Side-chain substitutions in a minibinder against a Bacillota phage protein

The starting design was a 64-residue minibinder modelled against a phage protein from Bacillota.

Target: MIKINSIELPALTDYIVSIMDISKAERNANGTVIIERIATKRKIELAFGLLTREQLSQVLNLVAPVFFTVEYVDPQDNAIKTGTFYCGDRSAGGLRYKNGRMSWKGIKFNLIER

Starting design: FSEEEKEEVLKEAREFAEWAADMLRKNGFRATAVLKSDVEESDDELFINVELRWTNEKAEKALQ

Backbone model:
């Protein structure tokens, strides 16, 4: 379950929460790897099922603000977490026509912590 | 599906894809929608491969 500004995303089929550590890895004089953490940020990768025109409109309107509040259950520890995110670049997809209806298939994008 | 039906579906797909890109542009994204295939038939459905791409330009500026 994931919500943007307290509104649940429609037709979400999967999401993955990951940590983006910005780090620098070097070896010291002894050959030991030294890892210097510069920043830690969360990323939520969203994958949607079939989206009607209305549902796609809802999704796009929810991520339209520059920044927004995301509430989600982190699958790694089953805990409710919140944060400020923005919509990442890119998507892919296609259009499926069946039973007189056209829907988006394969919409995916990321939410990136501020 | 008849060839006439496929042609009508392709026209609707083009309109839908452009609508999605326009919606993104209205909300401050740089966006494009390009149909990457003809109508593909499988079972009782048709599929059109579409590349909908966007860049969140507002967020890029705000993070600078």

The binder's third strand paired through backbone hydrogen bonds with the target stretch from R90 to Y97. Its first helix covered a largely nonpolar surface including target L60, L95, M102 and W104, while its second helix rested against target V66, F67 and Y86. All structures and binding effects described here were computed, and none was measured. Each design was made from, and compared with, the best so far, called the incumbent. Residues belong to the binder unless assigned to the target.

1. The first design combined E4Q, F16M and W54M. In the first helix, E4 had no lasting contact and F16 touched target R53, L95, M102 and W104; strand residue W54 lay against target C87, D89, R90 and F109. Computed binding went up, making this the incumbent. M16 kept the same partners, while M54 retained target R90 and F109 but lost a hydrogen bond to target G88. Flexible methionines may fit better than rigid rings, although no substitution was isolated.

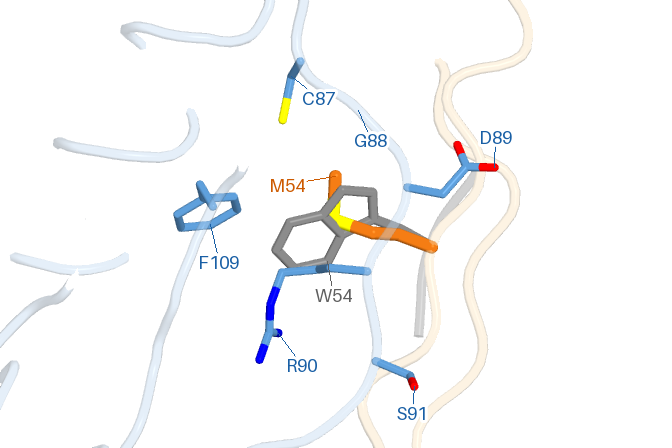
W54M, with the old side chain in gray, the new in orange, and target residues including C87, R90 and F109 in blue. In every panel, a dashed line is a polar contact in that particular model; some don't hold up in repeat predictions, and the text doesn't count them.

2. F29W enlarged a loop residue that touched target C87. Predicted binding was essentially unchanged, and the incumbent stayed. The indole added a hydrogen bond to the target A64 backbone, perhaps offset by those that M54 and N56 lost.

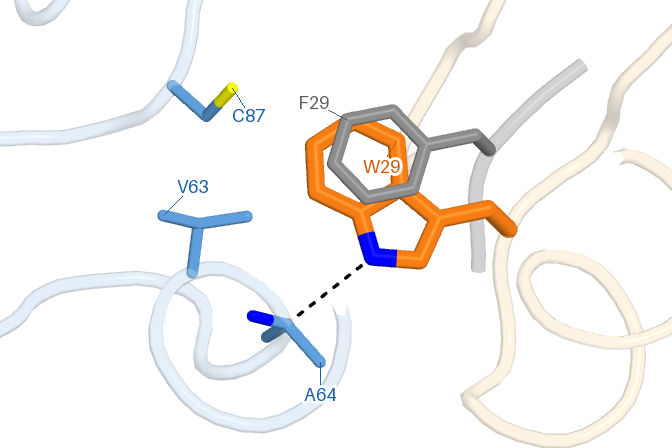
F29W beside target V63, A64 and C87.

3. M23L altered a first-helix residue touching target S57, and T55I a strand residue touching target D89. The design was predicted to bind more tightly and became the incumbent. L23 additionally reached target L60, while I55 stayed against target D89. Leucine plausibly improved the nonpolar packing, but the credit could not be divided.

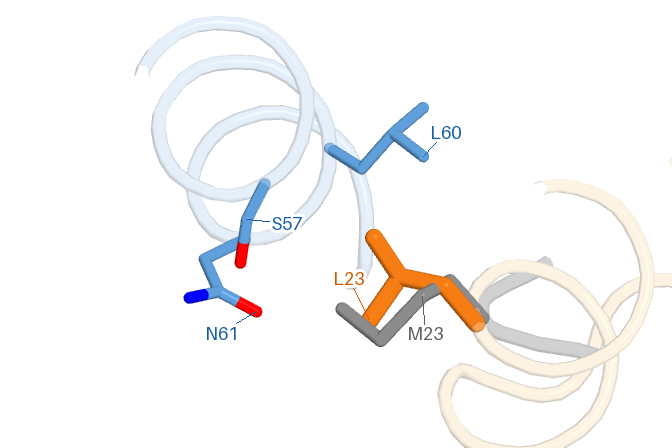
M23L with target S57, L60 and N61.

4. A13N was paired with V50A. Helical A13 had only grazed target L95 and M102, whereas strand residue V50 met target G94, L95 and W104. Computed binding fell sharply, and both were discarded. A50 kept its backbone pairing but lost target G94 and L95, while N13 pressed against target L95 and M102. A cavity, a polar amide in nonpolar surroundings, or both could account for the fall.

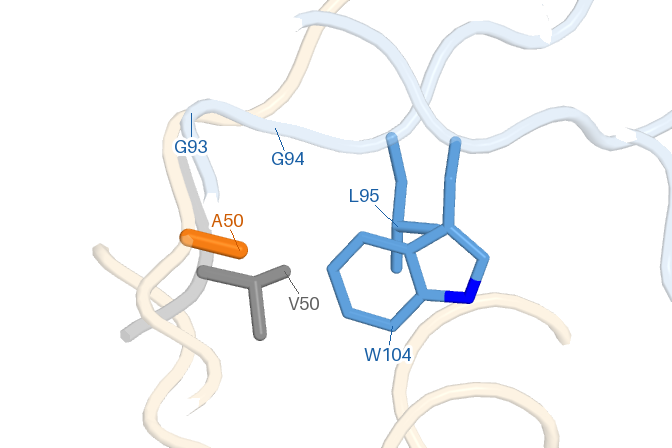
V50A with target G93, G94, L95 and W104.

5. E45W, I55H and A59I came together. Strand residue E45 formed a salt bridge with target R96, I55 touched target D89, and second-helix A59 touched target Y86. Weaker binding was predicted, so the incumbent stood. W45 gave up the salt bridge, H55 hydrogen-bonded to target D89, and I59 added target F67. The added bulk may have fitted poorly, but the cause was not isolated.

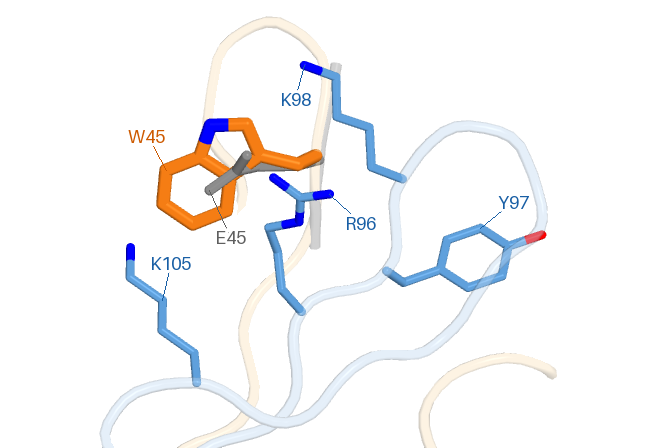
E45W with target R96, K98 and K105.

6. N27L replaced a first-helix amide that touched target A64. Computed binding rose, and this design took over as incumbent. L27 spanned target L60, N61 and A64, probably extending the nonpolar contact along the target's helix.

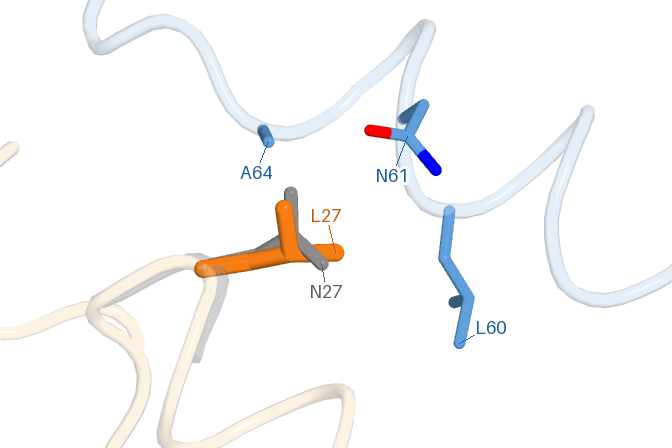
N27L with target L60, N61 and A64.

7. A20M and R53W changed a first-helix residue facing target W104 and a strand residue touching target S91. The pair was predicted to bind more weakly and was dropped. M20 additionally reached target L56 and L60, but W53 only brushed target R90, and L52 lost target W104. Crowding around that target tryptophan was one possibility, and the loss of the arginine's contact another.

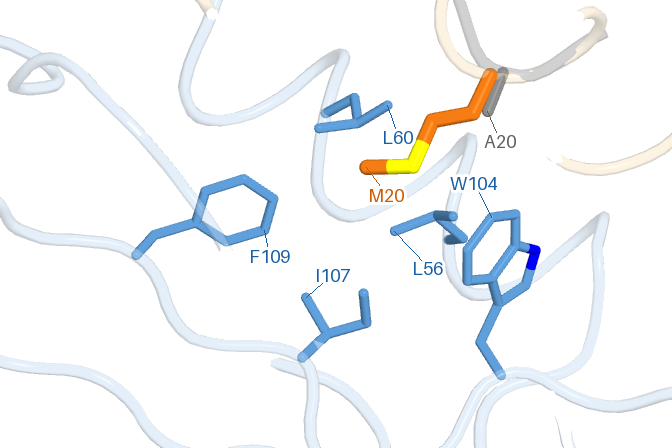
A20M with target L56, L60 and W104.

8. L24F put a ring in place of a first-helix leucine lying against target L60. Computed binding went down, leaving the incumbent in place. F24 found no new partner, suggesting that the site had little use for a larger, flatter side chain.

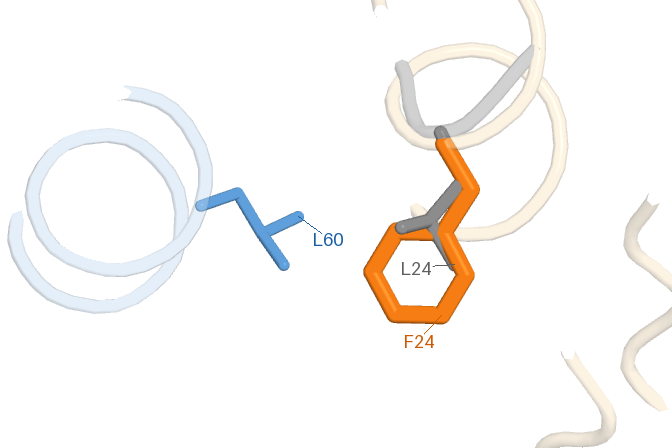
L24F beside target L60.

9. F29I changed the loop residue, which now rested against target A64. The prediction was for weaker binding, and F29 was kept. I29 still touched target A64, so its own contacts did not explain the result, although L52, R53 and M54 each lost an interaction along the strand.

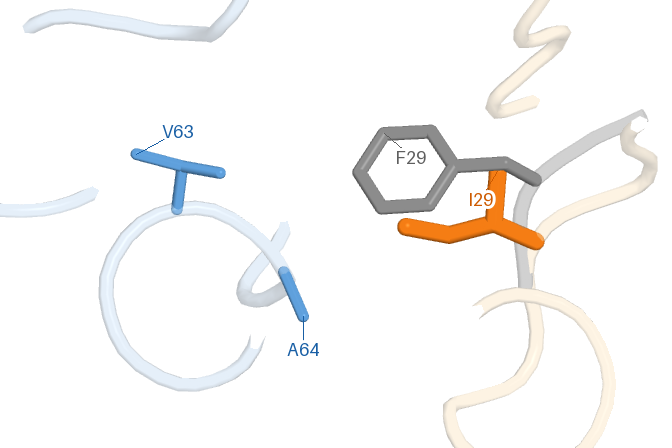
F29I beside target V63 and A64.

10. L27K replaced the leucine spanning target L60, N61 and A64, while I55T restored the original residue beside target D89. Computed binding declined, and neither was retained. K27 hydrogen-bonded to target N61 but let go of target L60; T55 still touched target D89. Lost nonpolar packing was a likely cause, though the reversion may have contributed.

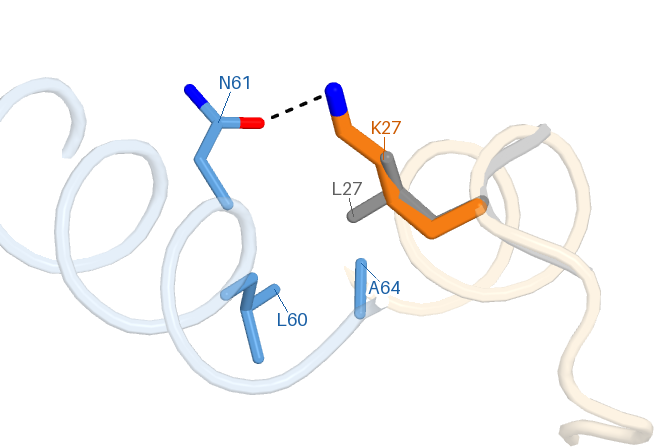
L27K with target L60, N61 and A64.

11. L23I, L27H and E51A were combined. L23 touched target S57 and L60, L27 covered target L60, N61 and A64, and strand residue E51 skimmed target S91. This design was predicted to bind much more weakly and was set aside. I23 lost target S57, A51 had no lasting contact, and H27 kept its partners while hydrogen-bonding to target N61. Isoleucine's branching near the backbone and histidine's polarity may both have suited this helical surface poorly.

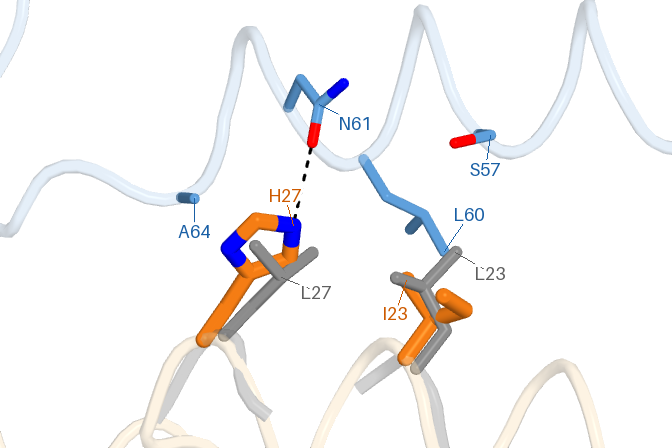
L27H and L23I with target S57, L60, N61 and A64.

12. F29W was tried again at the loop position touching target A64, now alongside L23, L27 and I55. Computed binding dropped steeply, and the incumbent remained. W29 reached target C87 but lacked the hydrogen bond to target A64 seen in design 2, and K58 lost its own bond to that backbone. The neighbouring L27 may have left less room for the indole.

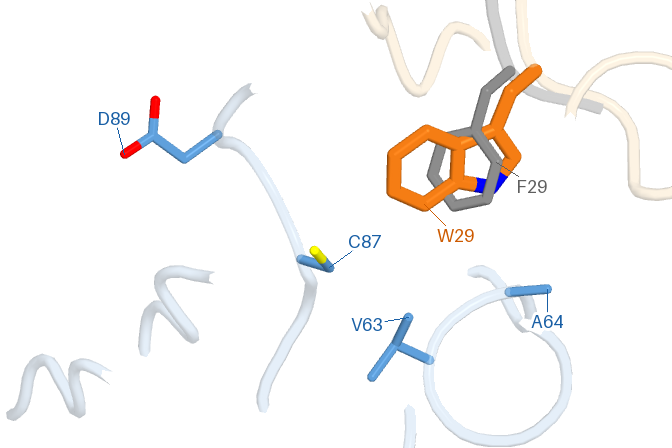
F29W with target V63, A64, C87 and D89.

13. N56W replaced a loop asparagine hydrogen-bonded to the target C87 backbone and, through its own backbone, to target D89. Predicted binding weakened, so N56 stayed. W56 lay against target A64, P65 and V66 with neither bond, and the new packing apparently failed to replace that polar anchor.

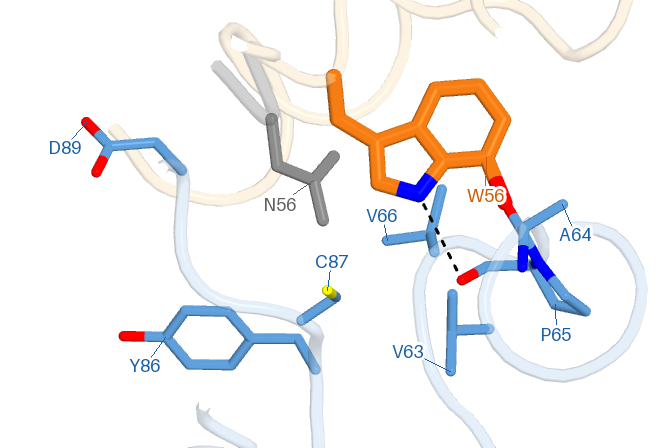
N56W with target A64, P65, V66, C87 and D89.

14. E45D shortened the acid paired with target R96. Computed binding hardly moved, and the incumbent was kept. D45 formed a salt bridge with target K98 instead, while D44 lost its bridge to that lysine, suggesting an even exchange.

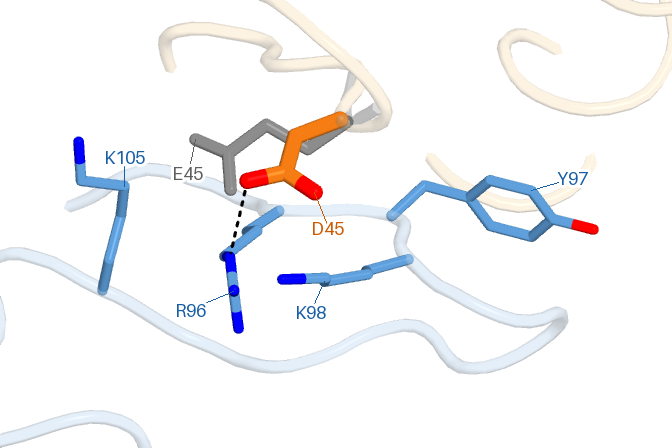
E45D with target R96, K98 and K105.

15. M16L was combined with I48Q. M16 touched target R53, L95, M102 and W104, and strand residue I48 paired with the target L95 backbone. No appreciable change in binding was predicted, and neither was adopted. L16 retained only target L95 and M102, which seemingly sufficed, and Q48 preserved the pairing, which needs no particular side chain.

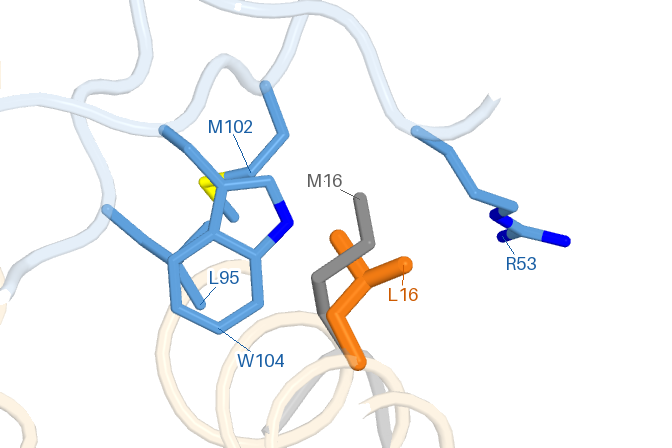
M16L with target R53, L95, M102 and W104.

16. K58R changed a second-helix lysine that touched target V66 and hydrogen-bonded to the target A64 backbone. Computed binding held level, as did the choice of incumbent. R58 reproduced these interactions, as might be expected of another long, basic side chain.

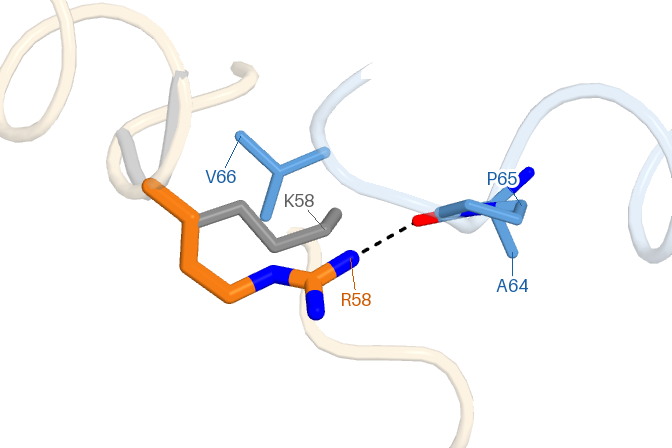
K58R with target A64, P65 and V66.

17. L52N, K58I and A62Y were introduced together. Strand residue L52 touched target W104 and hydrogen-bonded through its backbone to target R90. In the second helix, K58 bonded to target A64 and A62 met target F67. Far weaker binding was predicted, and the design was discarded. N52 made only glancing contacts, I58 could not donate the lysine's hydrogen bond, and Y62 added target V66. Either loss, or the tyrosine's bulk, could have been responsible.

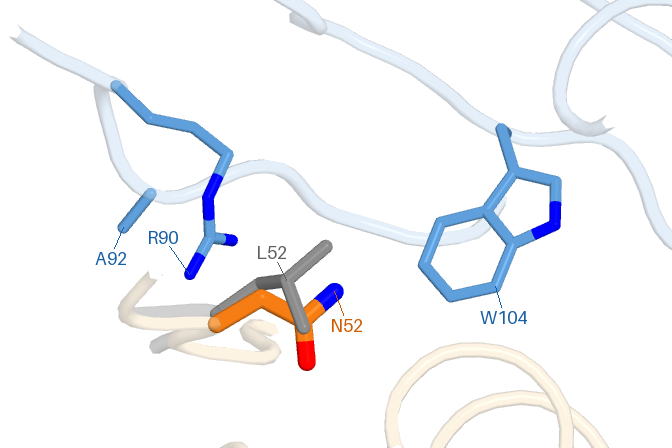
L52N with target R90, A92 and W104.

18. L27M varied the residue covering target L60, N61 and A64, and E45Q neutralized the partner of target R96. Computed binding stayed about the same, and the incumbent was retained. M27 covered the same residues and Q45 hydrogen-bonded to target R96, suggesting that the charge at position 45 was dispensable.

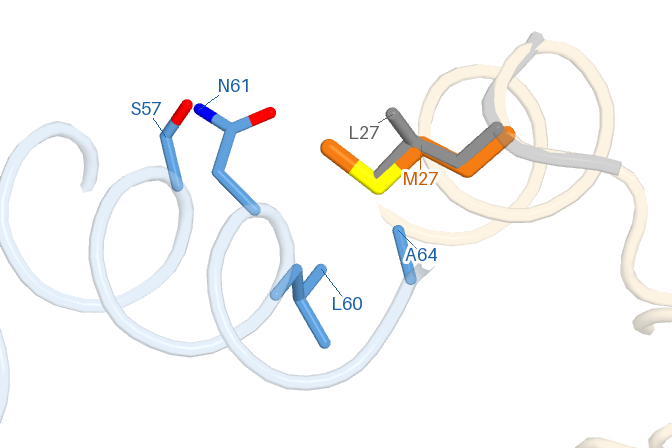
L27M with target S57, L60, N61 and A64.

The best design overall was design 6, carrying E4Q, F16M, M23L, N27L, W54M and T55I. It had a confidently modelled interface and was predicted to bind much more tightly than the starting design.

Final design: FSEQEKEEVLKEAREMAEWAADLLRKLGFRATAVLKSDVEESDDELFINVELRMINEKAEKALQ

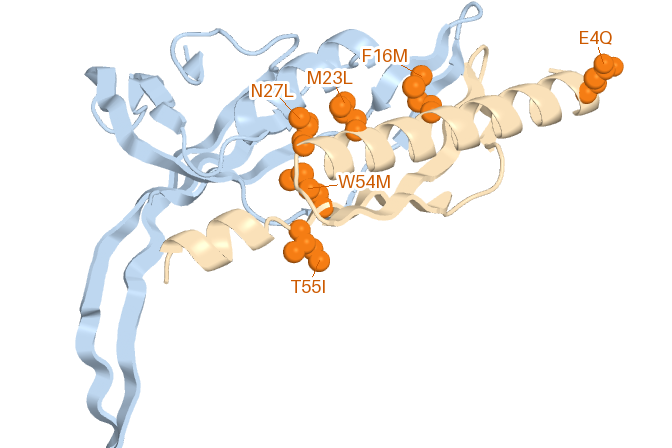
The final complex, with the target in pale blue, the binder in pale orange and side chains that differ from the start as orange spheres.

The predictions favored a paired strand flanked by moderately sized nonpolar side chains. Against the target helix bearing L60 and A64, they favored leucine at binder positions 23, 24 and 27, with methionine tolerated at 27. Around target L95 and W104, they supported methionine or leucine at 16, small A13 and A20, and nonpolar V50 and L52. M54 and I55 also belonged to improved designs, although all these assignments, apart from L24 and L27, rested on combined substitutions.

Polar side chains were favored where they met the target backbone: asparagine at 56, and lysine or arginine at 58. Position 45 accepted glutamate, aspartate or glutamine beside target R96 and K98, while phenylalanine remained the safest choice at 29. The predictions argued against added aromatic bulk at 24, 29 and 56, and more tentatively against polar residues at 13, 27 and 52, even where a substitution brought a new contact or hydrogen bond.